# Editing a nanobody against an Escherichia fimbrial chaperone

Target, a fimbrial chaperone from Escherichia (possibly a single domain): MSCRLQFRTRIKLFYRPAGLKGDIKSSPGELRFTRNGKQIKIDNPTVFNITFSDVFINGHEIEKSGMVPAKGSLNINLPAGVNSASQIKYNTINDFGSSGEYLTREIN

Starting nanobody, numbered sequentially along the chain: EVKLVESGGGLVQPGGSLRLSCAASGSLFNFYLVGWYRQTPGKQRDLVADINSDGGTNYGDSVKGRFTISRDNTKNTVYLQMNSLKPEDTAVYYCYGFSKRKVDYWGQGTQVTVSS

This is the structural model for those sequences.
């Protein structure tokens, strides 16, 4: 690898250090969702913090879903009466407060 | 009034192909997501594929590389091209739309059967 490309970002960094991996635009699609009892664990394998705008599980909107830290996780509670949770629909907020496109992912 | 109408289901041999169509009664621009789910008896509906308003696509793991979703905005129709079909693809396939009013819409379903 003979060439390194440095990037500037307006998130919390003056610029993105060389070797930092990931595409902020594609990062919301990399979230992984696992059911653990009455909770859904959301894993974020990316280097970006990801903030939800809307979240729907089995047609039920999930209030105040929050932010999944970079390289971290978030647990959310299933609403009362939701017995089945096979997929999640969501969109996320970029750094400028705009909502992105809706995504669908399986809950494993 | 929003209606989603599927067509193109049927019986096909393993290794064969089918193309499903989903015609929306209104503009596809009224949806954030449109796509396809499938269901076998006694199980929940599983995501097969969806496509968002930017043209971004998403596929269930079991169909990646074999199925292709597309949309024709002038005909307000979403297509599912299913290639290399396997017996485990046998299911009722439902067209799905998530409207900009944040409401789920479902078609009536079309049977796909993959069998010798």
């Amino acid at each position: 690898m003979s060439c390194r490309l440095q990037f500037r970002t307006r998130i919390k960094l003056f610029y993105r250090p060389a070797g930092l991996k990931g595409d902020i635009k594609s990062s919301p699609g990399e979230l992984r969702f696992t059911r653990n009892g009455k909770q859904i664990k959301i894993d974020n394998p990316t280097v970006f913090n990801i903030t939800f705008s809307d979240v729907f599980i089995n047609g039920h909107e999930i209030e105040k879903s929050g932010m999944v830290p970079a390289k971290g996780s978030l647990n959310i509670n299933l609403p009362a009466g939701v017995n089945s949770a096979s997929q999640i629909k969501y969109n996320t907020i970029n750094d400028f407060g705009s909502s992105g496109e809706y995504l669908t992912r399986e809950i494993n | 009034e929003v209606k989603l109408v599927e067509s193109g289901g049927g019986l096909v041999q393993p290794g064969g192909s089918l193309r499903l169509s989903c015609a929306a009664s209104g503009s596809l621009f009224n949806f954030y997501l449109v796509g396809w789910y499938r269901q076998t008896p006694g199980k929940q509906r599983d995501l097969v594929a969806d496509i968002n308003s930017d043209g971004g696509t998403n596929y269930g793991d079991s169909v990646k590389g074999r199925f292709t979703i597309s949309r024709d905005n002038t005909k307000n129709t979403v297509y599912l091209q299913m290639n290399s079909l396997k017996p485990e693809d046998t299911a009722v396939y439902y067209c799905y739309g998530f409207s900009k009013r944040k409401v789920d819409y479902w078609g009536q379903g079309t049977q796909v059967t993959v069998s010798s």

All structures and binding outcomes here are computed predictions, not experimental findings.

## 1. Tyrosine 32 to isoleucine

In the starting design, binder Tyr32 in CDR1 rests against target Tyr102. The isoleucine variant is predicted to bind the target far worse, so the start remains the running best. No reliable binding pose emerges. Isoleucine is still hydrophobic, but its branch next to the backbone may fit this loop poorly.

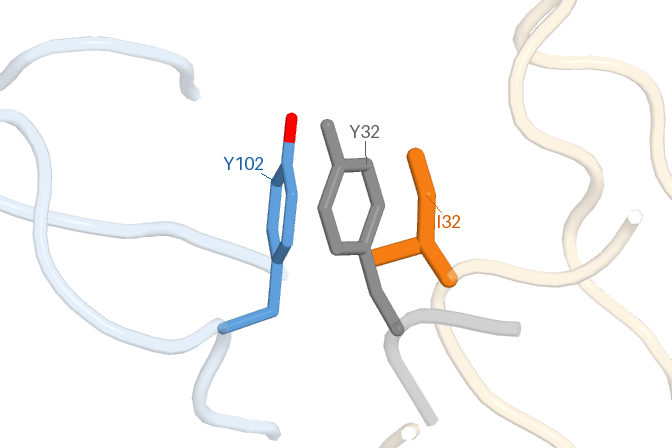
Tyrosine 32 to isoleucine beside target Tyr102, with the old side chain gray, the new one orange and target residues blue. Here and below, any dashes link polar atoms that lie close in one sampled model; some don't hold up in repeat predictions, and the text doesn't count them.

## 2. Leucine 33 to glutamine

Binder Leu33 in CDR1 touches target Lys89 and Tyr102. The glutamine variant is expected to lose much of its affinity and is dropped. Its placement is uncertain. A polar amide probably suits the lysine stem and tyrosine ring less well than a hydrocarbon does.

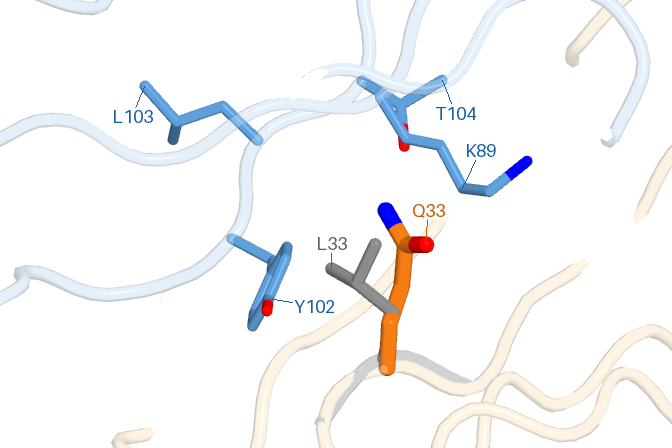
Leucine 33 to glutamine, overlaid on the earlier pose, with target Lys89, Tyr102, Leu103 and Thr104.

## 3. Tyrosine 32 to lysine and lysine 102 to alanine

Binder Tyr32 contacts target Tyr102, while binder Lys102 in CDR3 forms a salt bridge with target Asp54 and lies against target Phe56. The binder with both edits is a much weaker predicted hit than the running best and is set aside. It has no dependable pose. Placing a charge at a packing position or removing the salt bridge could each be responsible.

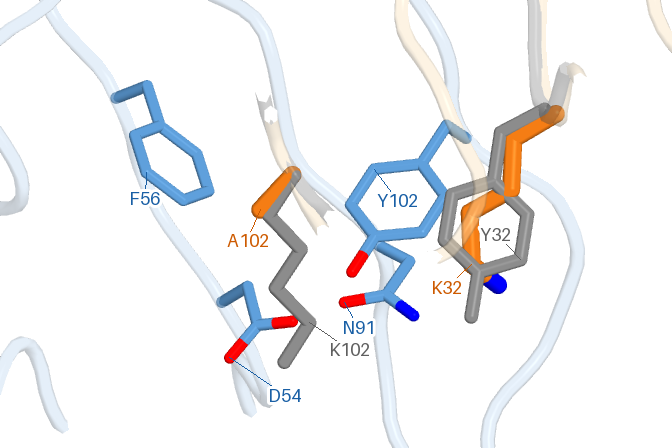
Tyrosine 32 to lysine and lysine 102 to alanine, overlaid on the earlier pose, with target Asp54, Phe56, Asn91 and Tyr102.

## 4. Aspartate 54 to glycine

Binder Asp54 in CDR2 presses against target Glu101, bringing two negative charges together. The predicted effect of glycine on affinity is beneficial, and this variant becomes the running best. Gly54 hydrogen bonds to target Glu101 through its backbone. The gain likely comes from trading charge repulsion for a favorable polar contact.

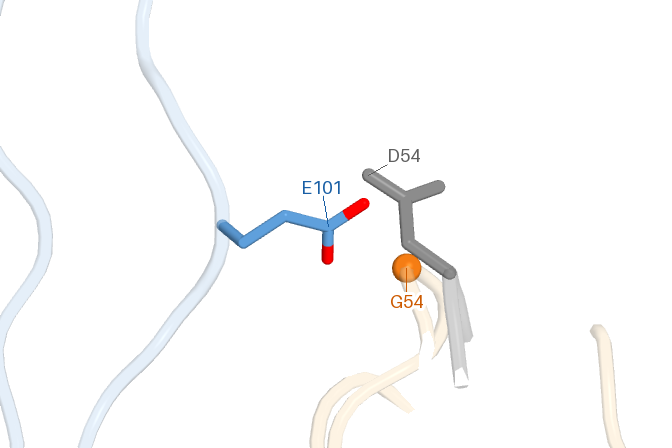
Aspartate 54 to glycine beside target Glu101.

## 5. Phenylalanine 98 to histidine

Here the edit falls on binder Phe98 in CDR3, which nestles among target Phe56, Lys89 and Tyr102. Modelled binding is greatly diminished, and phenylalanine stays. The variant cannot be placed with confidence. Histidine's smaller, more polar ring is probably a poor match for this largely hydrophobic patch.

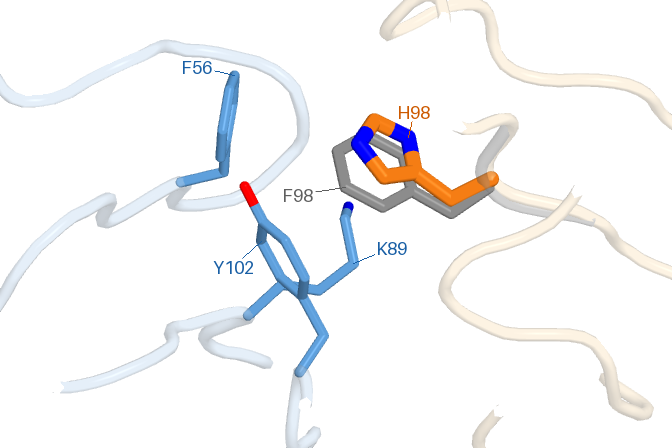
Phenylalanine 98 to histidine, overlaid on the earlier pose, with target Phe56, Lys89 and Tyr102.

## 6. Tyrosine 96 to lysine

Binder Tyr96 in CDR3 lies along target Lys89 and hydrogen bonds to it. The computed call for lysine is far worse, and the edit is discarded. No trustworthy pose results. The edit removes both ring and hydroxyl, and may also set one positive charge against another.

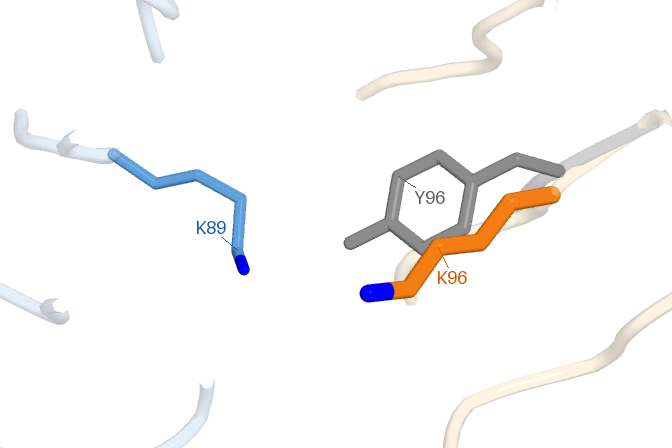
Tyrosine 96 to lysine, overlaid on the earlier pose, with target Lys89.

## 7. Tyrosine 96 to leucine

Binder Tyr96, the partner of target Lys89, now takes an uncharged replacement. The leucine variant is predicted to bind the target far worse and is not kept. Its pose is also unresolved. This suggests that repulsion is not the whole story at this position, and that tyrosine's reach or hydrogen bond matters.

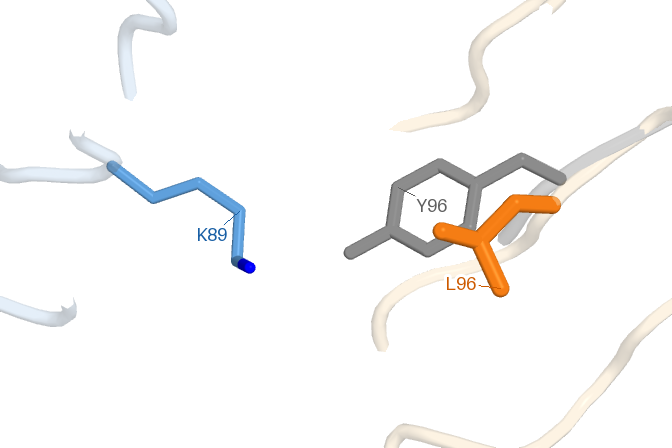
Tyrosine 96 to leucine, overlaid on the earlier pose, with target Lys89.

## 8. Tyrosine 32 to leucine and lysine 102 to arginine

Binder Tyr32 touches target Tyr102, and binder Lys102 engages target Asp54 and Phe56. The double variant is expected to lose a great deal of affinity, leaving the running best unchanged.

Leu32 still meets target Tyr102. Arg102 preserves both of lysine's contacts and adds a hydrogen bond to target Tyr102. These contacts do not explain the loss, and neither edit is tested alone.

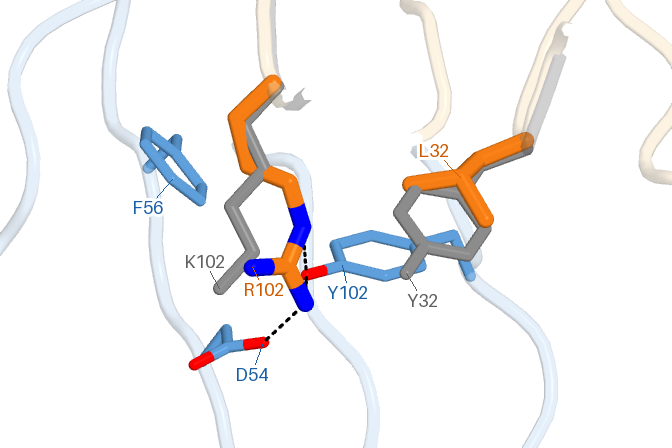
Tyrosine 32 to leucine and lysine 102 to arginine, with target Asp54, Phe56 and Tyr102.

## 9. Aspartate 104 to tyrosine

Binder Asp104 in CDR3 forms a salt bridge with target Lys89. The binder with tyrosine here is modelled as a much weaker hit than the running best, so aspartate stays. No convincing pose is found. Loss of the countercharge, added bulk or both may account for this.

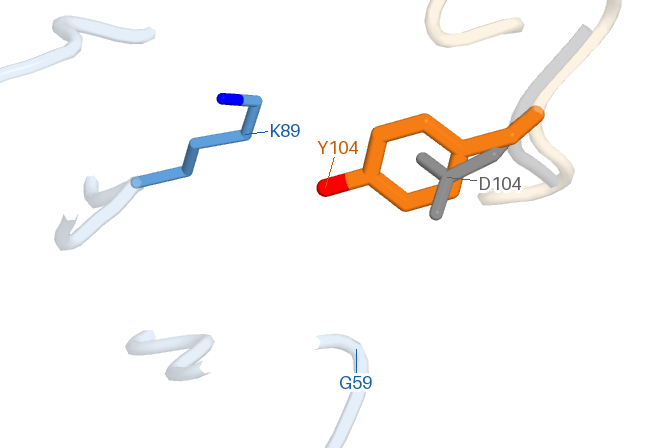
Aspartate 104 to tyrosine, with target Gly59 and Lys89.

## 10. Asparagine 58 to aspartate and tyrosine 96 to serine

Binder Asn58 in CDR2 hydrogen bonds to target Arg105 and the backbone of target Thr104, while binder Tyr96 holds target Lys89. The predicted effect of the pair on affinity is strongly detrimental, and neither edit is carried forward.

The pose shifts. Asp58 forms a salt bridge with target Arg105, but Ser96 makes no consistent contact. Given the other results at position 96, losing tyrosine is the likelier cause, though the two edits cannot be separated.

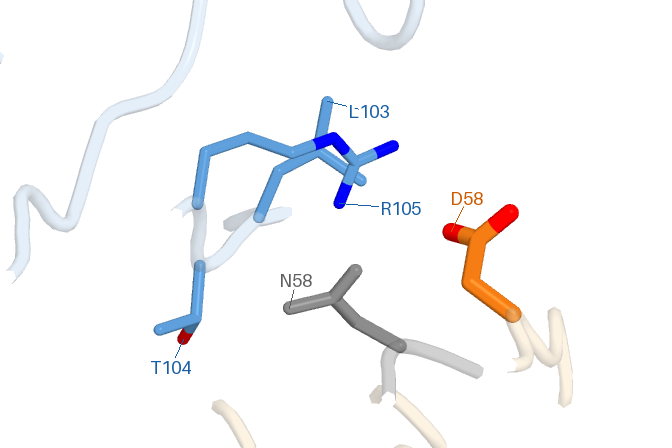
Asparagine 58 to aspartate, with target Leu103, Thr104 and Arg105.

## 11. Asparagine 58 to aspartate and phenylalanine 98 to glycine

Here the same edit to binder Asn58, which contacts target Thr104 and Arg105, accompanies removal of the ring that meets target Phe56, Lys89 and Tyr102. Computed binding is sharply diminished, and the pair is dropped. With no reliable pose, the new contacts are unknown. Glycine plausibly leaves a cavity and loosens CDR3, while the aspartate's own effect remains open.

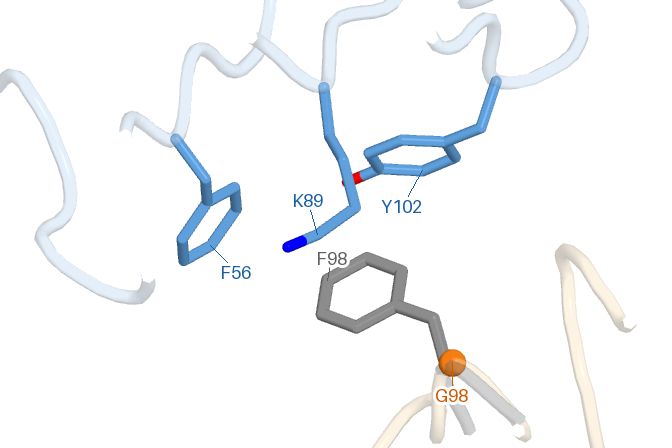
Phenylalanine 98 to glycine, overlaid on the earlier pose, with target Phe56, Lys89 and Tyr102.

## 12. Lysine 102 to alanine

Binder Lys102 offers its charge to target Asp54 and leans on target Phe56. The predicted call for alanine alone is far worse, so lysine stays. The binding geometry becomes uncertain. Alanine is neutral and short, so it probably gives up both the salt bridge and the packing.

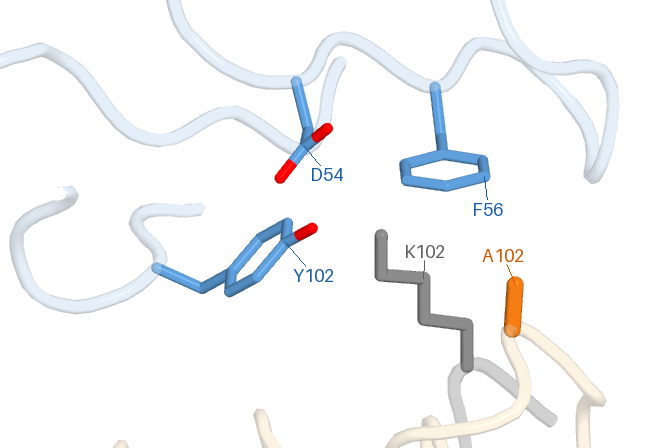
Lysine 102 to alanine, with target Asp54, Phe56 and Tyr102.

## 13. Aspartate 50 to threonine

Binder Asp50 in CDR2 hydrogen bonds to target Thr104. The threonine variant is predicted to bind the target far worse and is set aside. It yields no well-defined complex. Threonine can also hydrogen bond, but its hydroxyl may lack the reach and accepting strength of the carboxylate.

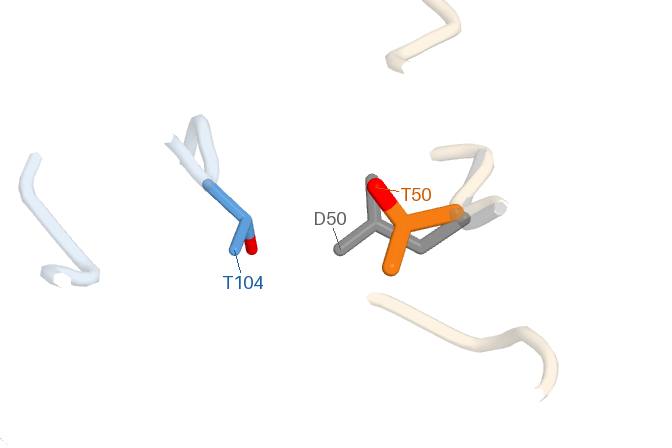
Aspartate 50 to threonine, overlaid on the earlier pose, with target Thr104.

## 14. Asparagine 52 to threonine

Binder Asn52 in CDR2 touches target Glu101 and hydrogen bonds to the backbone of target Tyr102. The threonine variant is expected to lose affinity, and asparagine is retained.

Thr52 still touches target Glu101 and now hydrogen bonds to it. However, the backbone bond disappears, and binder Leu33 loses contact with target Lys89. The new bond apparently does not repay those losses.

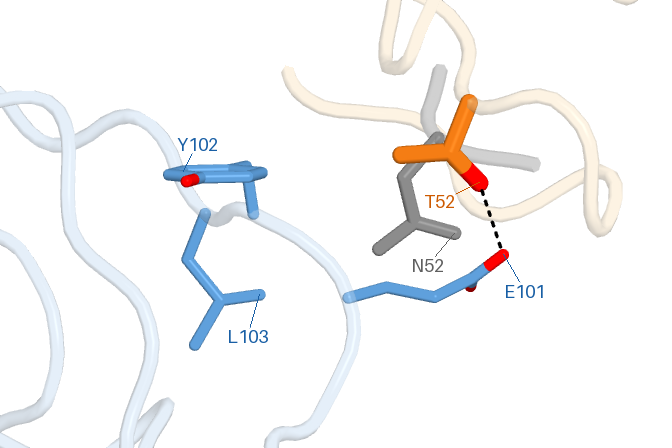
Asparagine 52 to threonine, with target Glu101, Tyr102 and Leu103.

## 15. Phenylalanine 98 to tyrosine

This edit adds a hydroxyl to binder Phe98, which sits against target Phe56, Lys89 and Tyr102. The binder with tyrosine is a far weaker predicted hit than the running best and is discarded. Its pose cannot be trusted. Together with the histidine result, this suggests a snug site with little tolerance for polar groups.

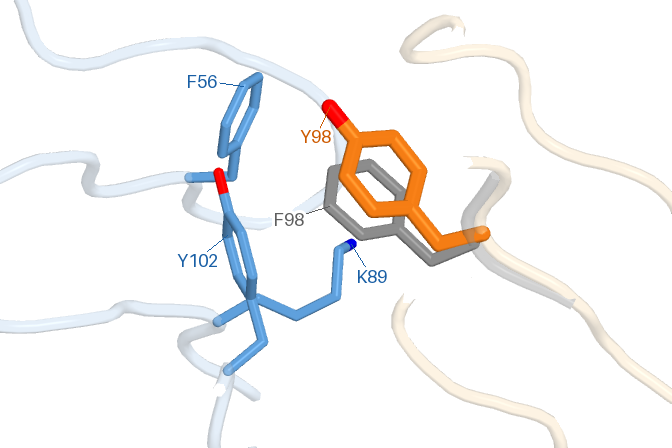
Phenylalanine 98 to tyrosine, overlaid on the earlier pose, with target Phe56, Lys89 and Tyr102.

## 16. Glycine 54 to methionine

Binder Gly54 makes a backbone hydrogen bond to target Glu101. The computed effect of methionine on affinity is strongly detrimental, so glycine stays.

Met54 rests against the glutamate without that bond, and binder Asn52 loses its contacts with target Glu101 and the Tyr102 backbone. Since both aspartate and neutral methionine trail glycine, small size or backbone freedom probably matters here as well as charge.

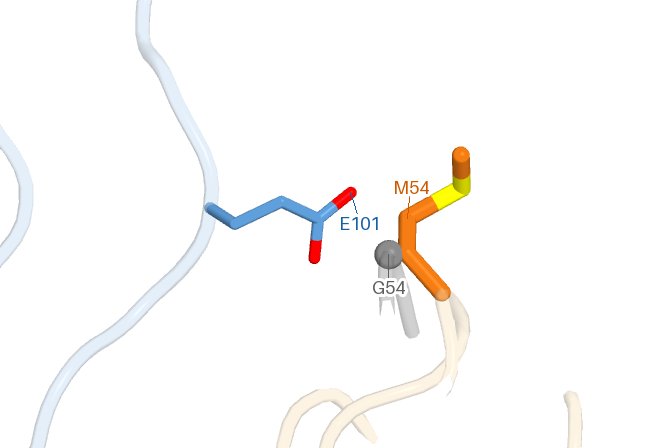
Glycine 54 to methionine beside target Glu101.

## 17. Serine 53 to arginine and phenylalanine 98 to isoleucine

Here the edits replace binder Ser53 in CDR2, which only grazes target Glu101, and binder Phe98, which contacts target Phe56, Lys89 and Tyr102. Predicted binding is greatly diminished, and both edits are dropped. No clear pose shows whether arginine reaches the glutamate. Loss of the flat ring is a plausible cause, but it is not isolated.

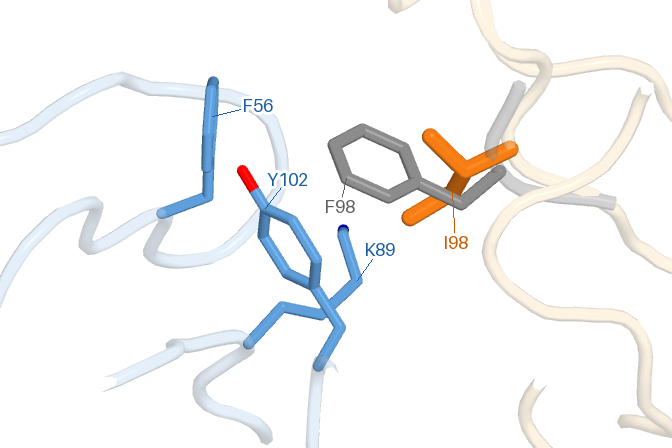
Phenylalanine 98 to isoleucine, overlaid on the earlier pose, with target Phe56, Lys89 and Tyr102.

## 18. Tyrosine 32 to leucine and asparagine 58 to threonine

Binder Tyr32 lies against target Tyr102, and binder Asn58 bonds to target Arg105 and the Thr104 backbone. The computed call for this pair is better, and it becomes the running best.

Leu32 keeps the contact with target Tyr102, while Thr58 retains only the bond to target Arg105. Binder Lys102 now also touches target Tyr102 and hydrogen bonds to it, which may underlie the gain. Neither edit can take sole credit. Leu32 also appears in variant 8, so the contrast suggests that its accompanying edit matters.

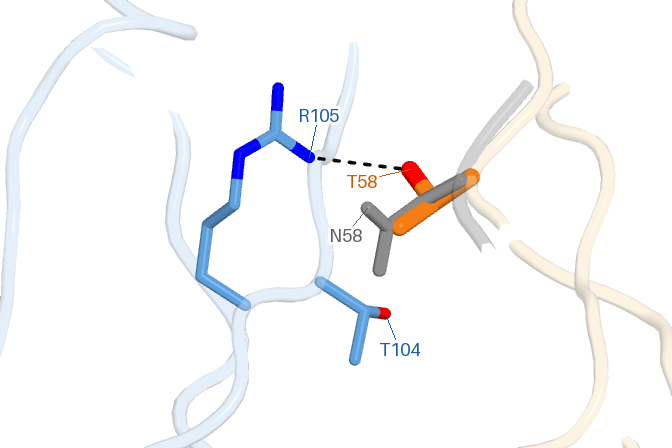
Asparagine 58 to threonine, with target Thr104 and Arg105.

## The overall best design

Variant 18 is the overall best, carrying tyrosine 32 to leucine, aspartate 54 to glycine and asparagine 58 to threonine. It is predicted to bind far better than the start, with moderate confidence in the modelled interface.

Final sequence: EVKLVESGGGLVQPGGSLRLSCAASGSLFNFLLVGWYRQTPGKQRDLVADINSGGGTTYGDSVKGRFTISRDNTKNTVYLQMNSLKPEDTAVYYCYGFSKRKVDYWGQGTQVTVSS

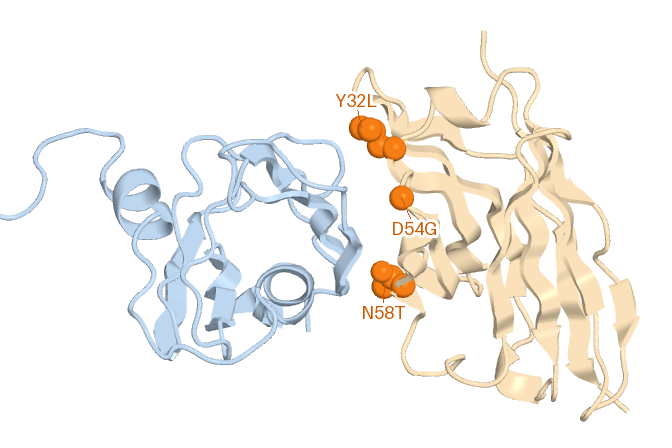
The whole final complex, with the target pale blue, the binder pale orange and side chains that differ from the start as orange spheres.

## What this target wants from a binder

The predictions favor close hydrophobic packing on target Phe56, Lys89 and Tyr102, supplied by binder Phe98 and Leu33. Binder position 32 accommodates tyrosine or, alongside Thr58, leucine. Around this patch, they favor binder Tyr96 bonding to target Lys89 and binder Lys102 pairing with target Asp54. Binder Asp104 is preferred over tyrosine, although its salt bridge is not among the final contacts.

Along target residues 101 to 105, the predictions favor compact CDR2 residues that hydrogen bond: binder Asp50 to target Thr104, Asn52 to the Tyr102 backbone, Gly54 to Glu101 and Thr58 to Arg105. In the binder framework, Tyr37 and Leu47 touch target Gln87, Gln44 bonds to target Ser84 and Ser86, and Asp61 remains near the like charge of target Glu106. These framework positions are untested.

The predictions argue against polar rings at binder position 98, glutamine at 33, isoleucine at 32, threonine at 50 or 52, and an acidic or bulky side chain at 54. They also disfavor replacing binder Tyr96 or truncating binder Lys102.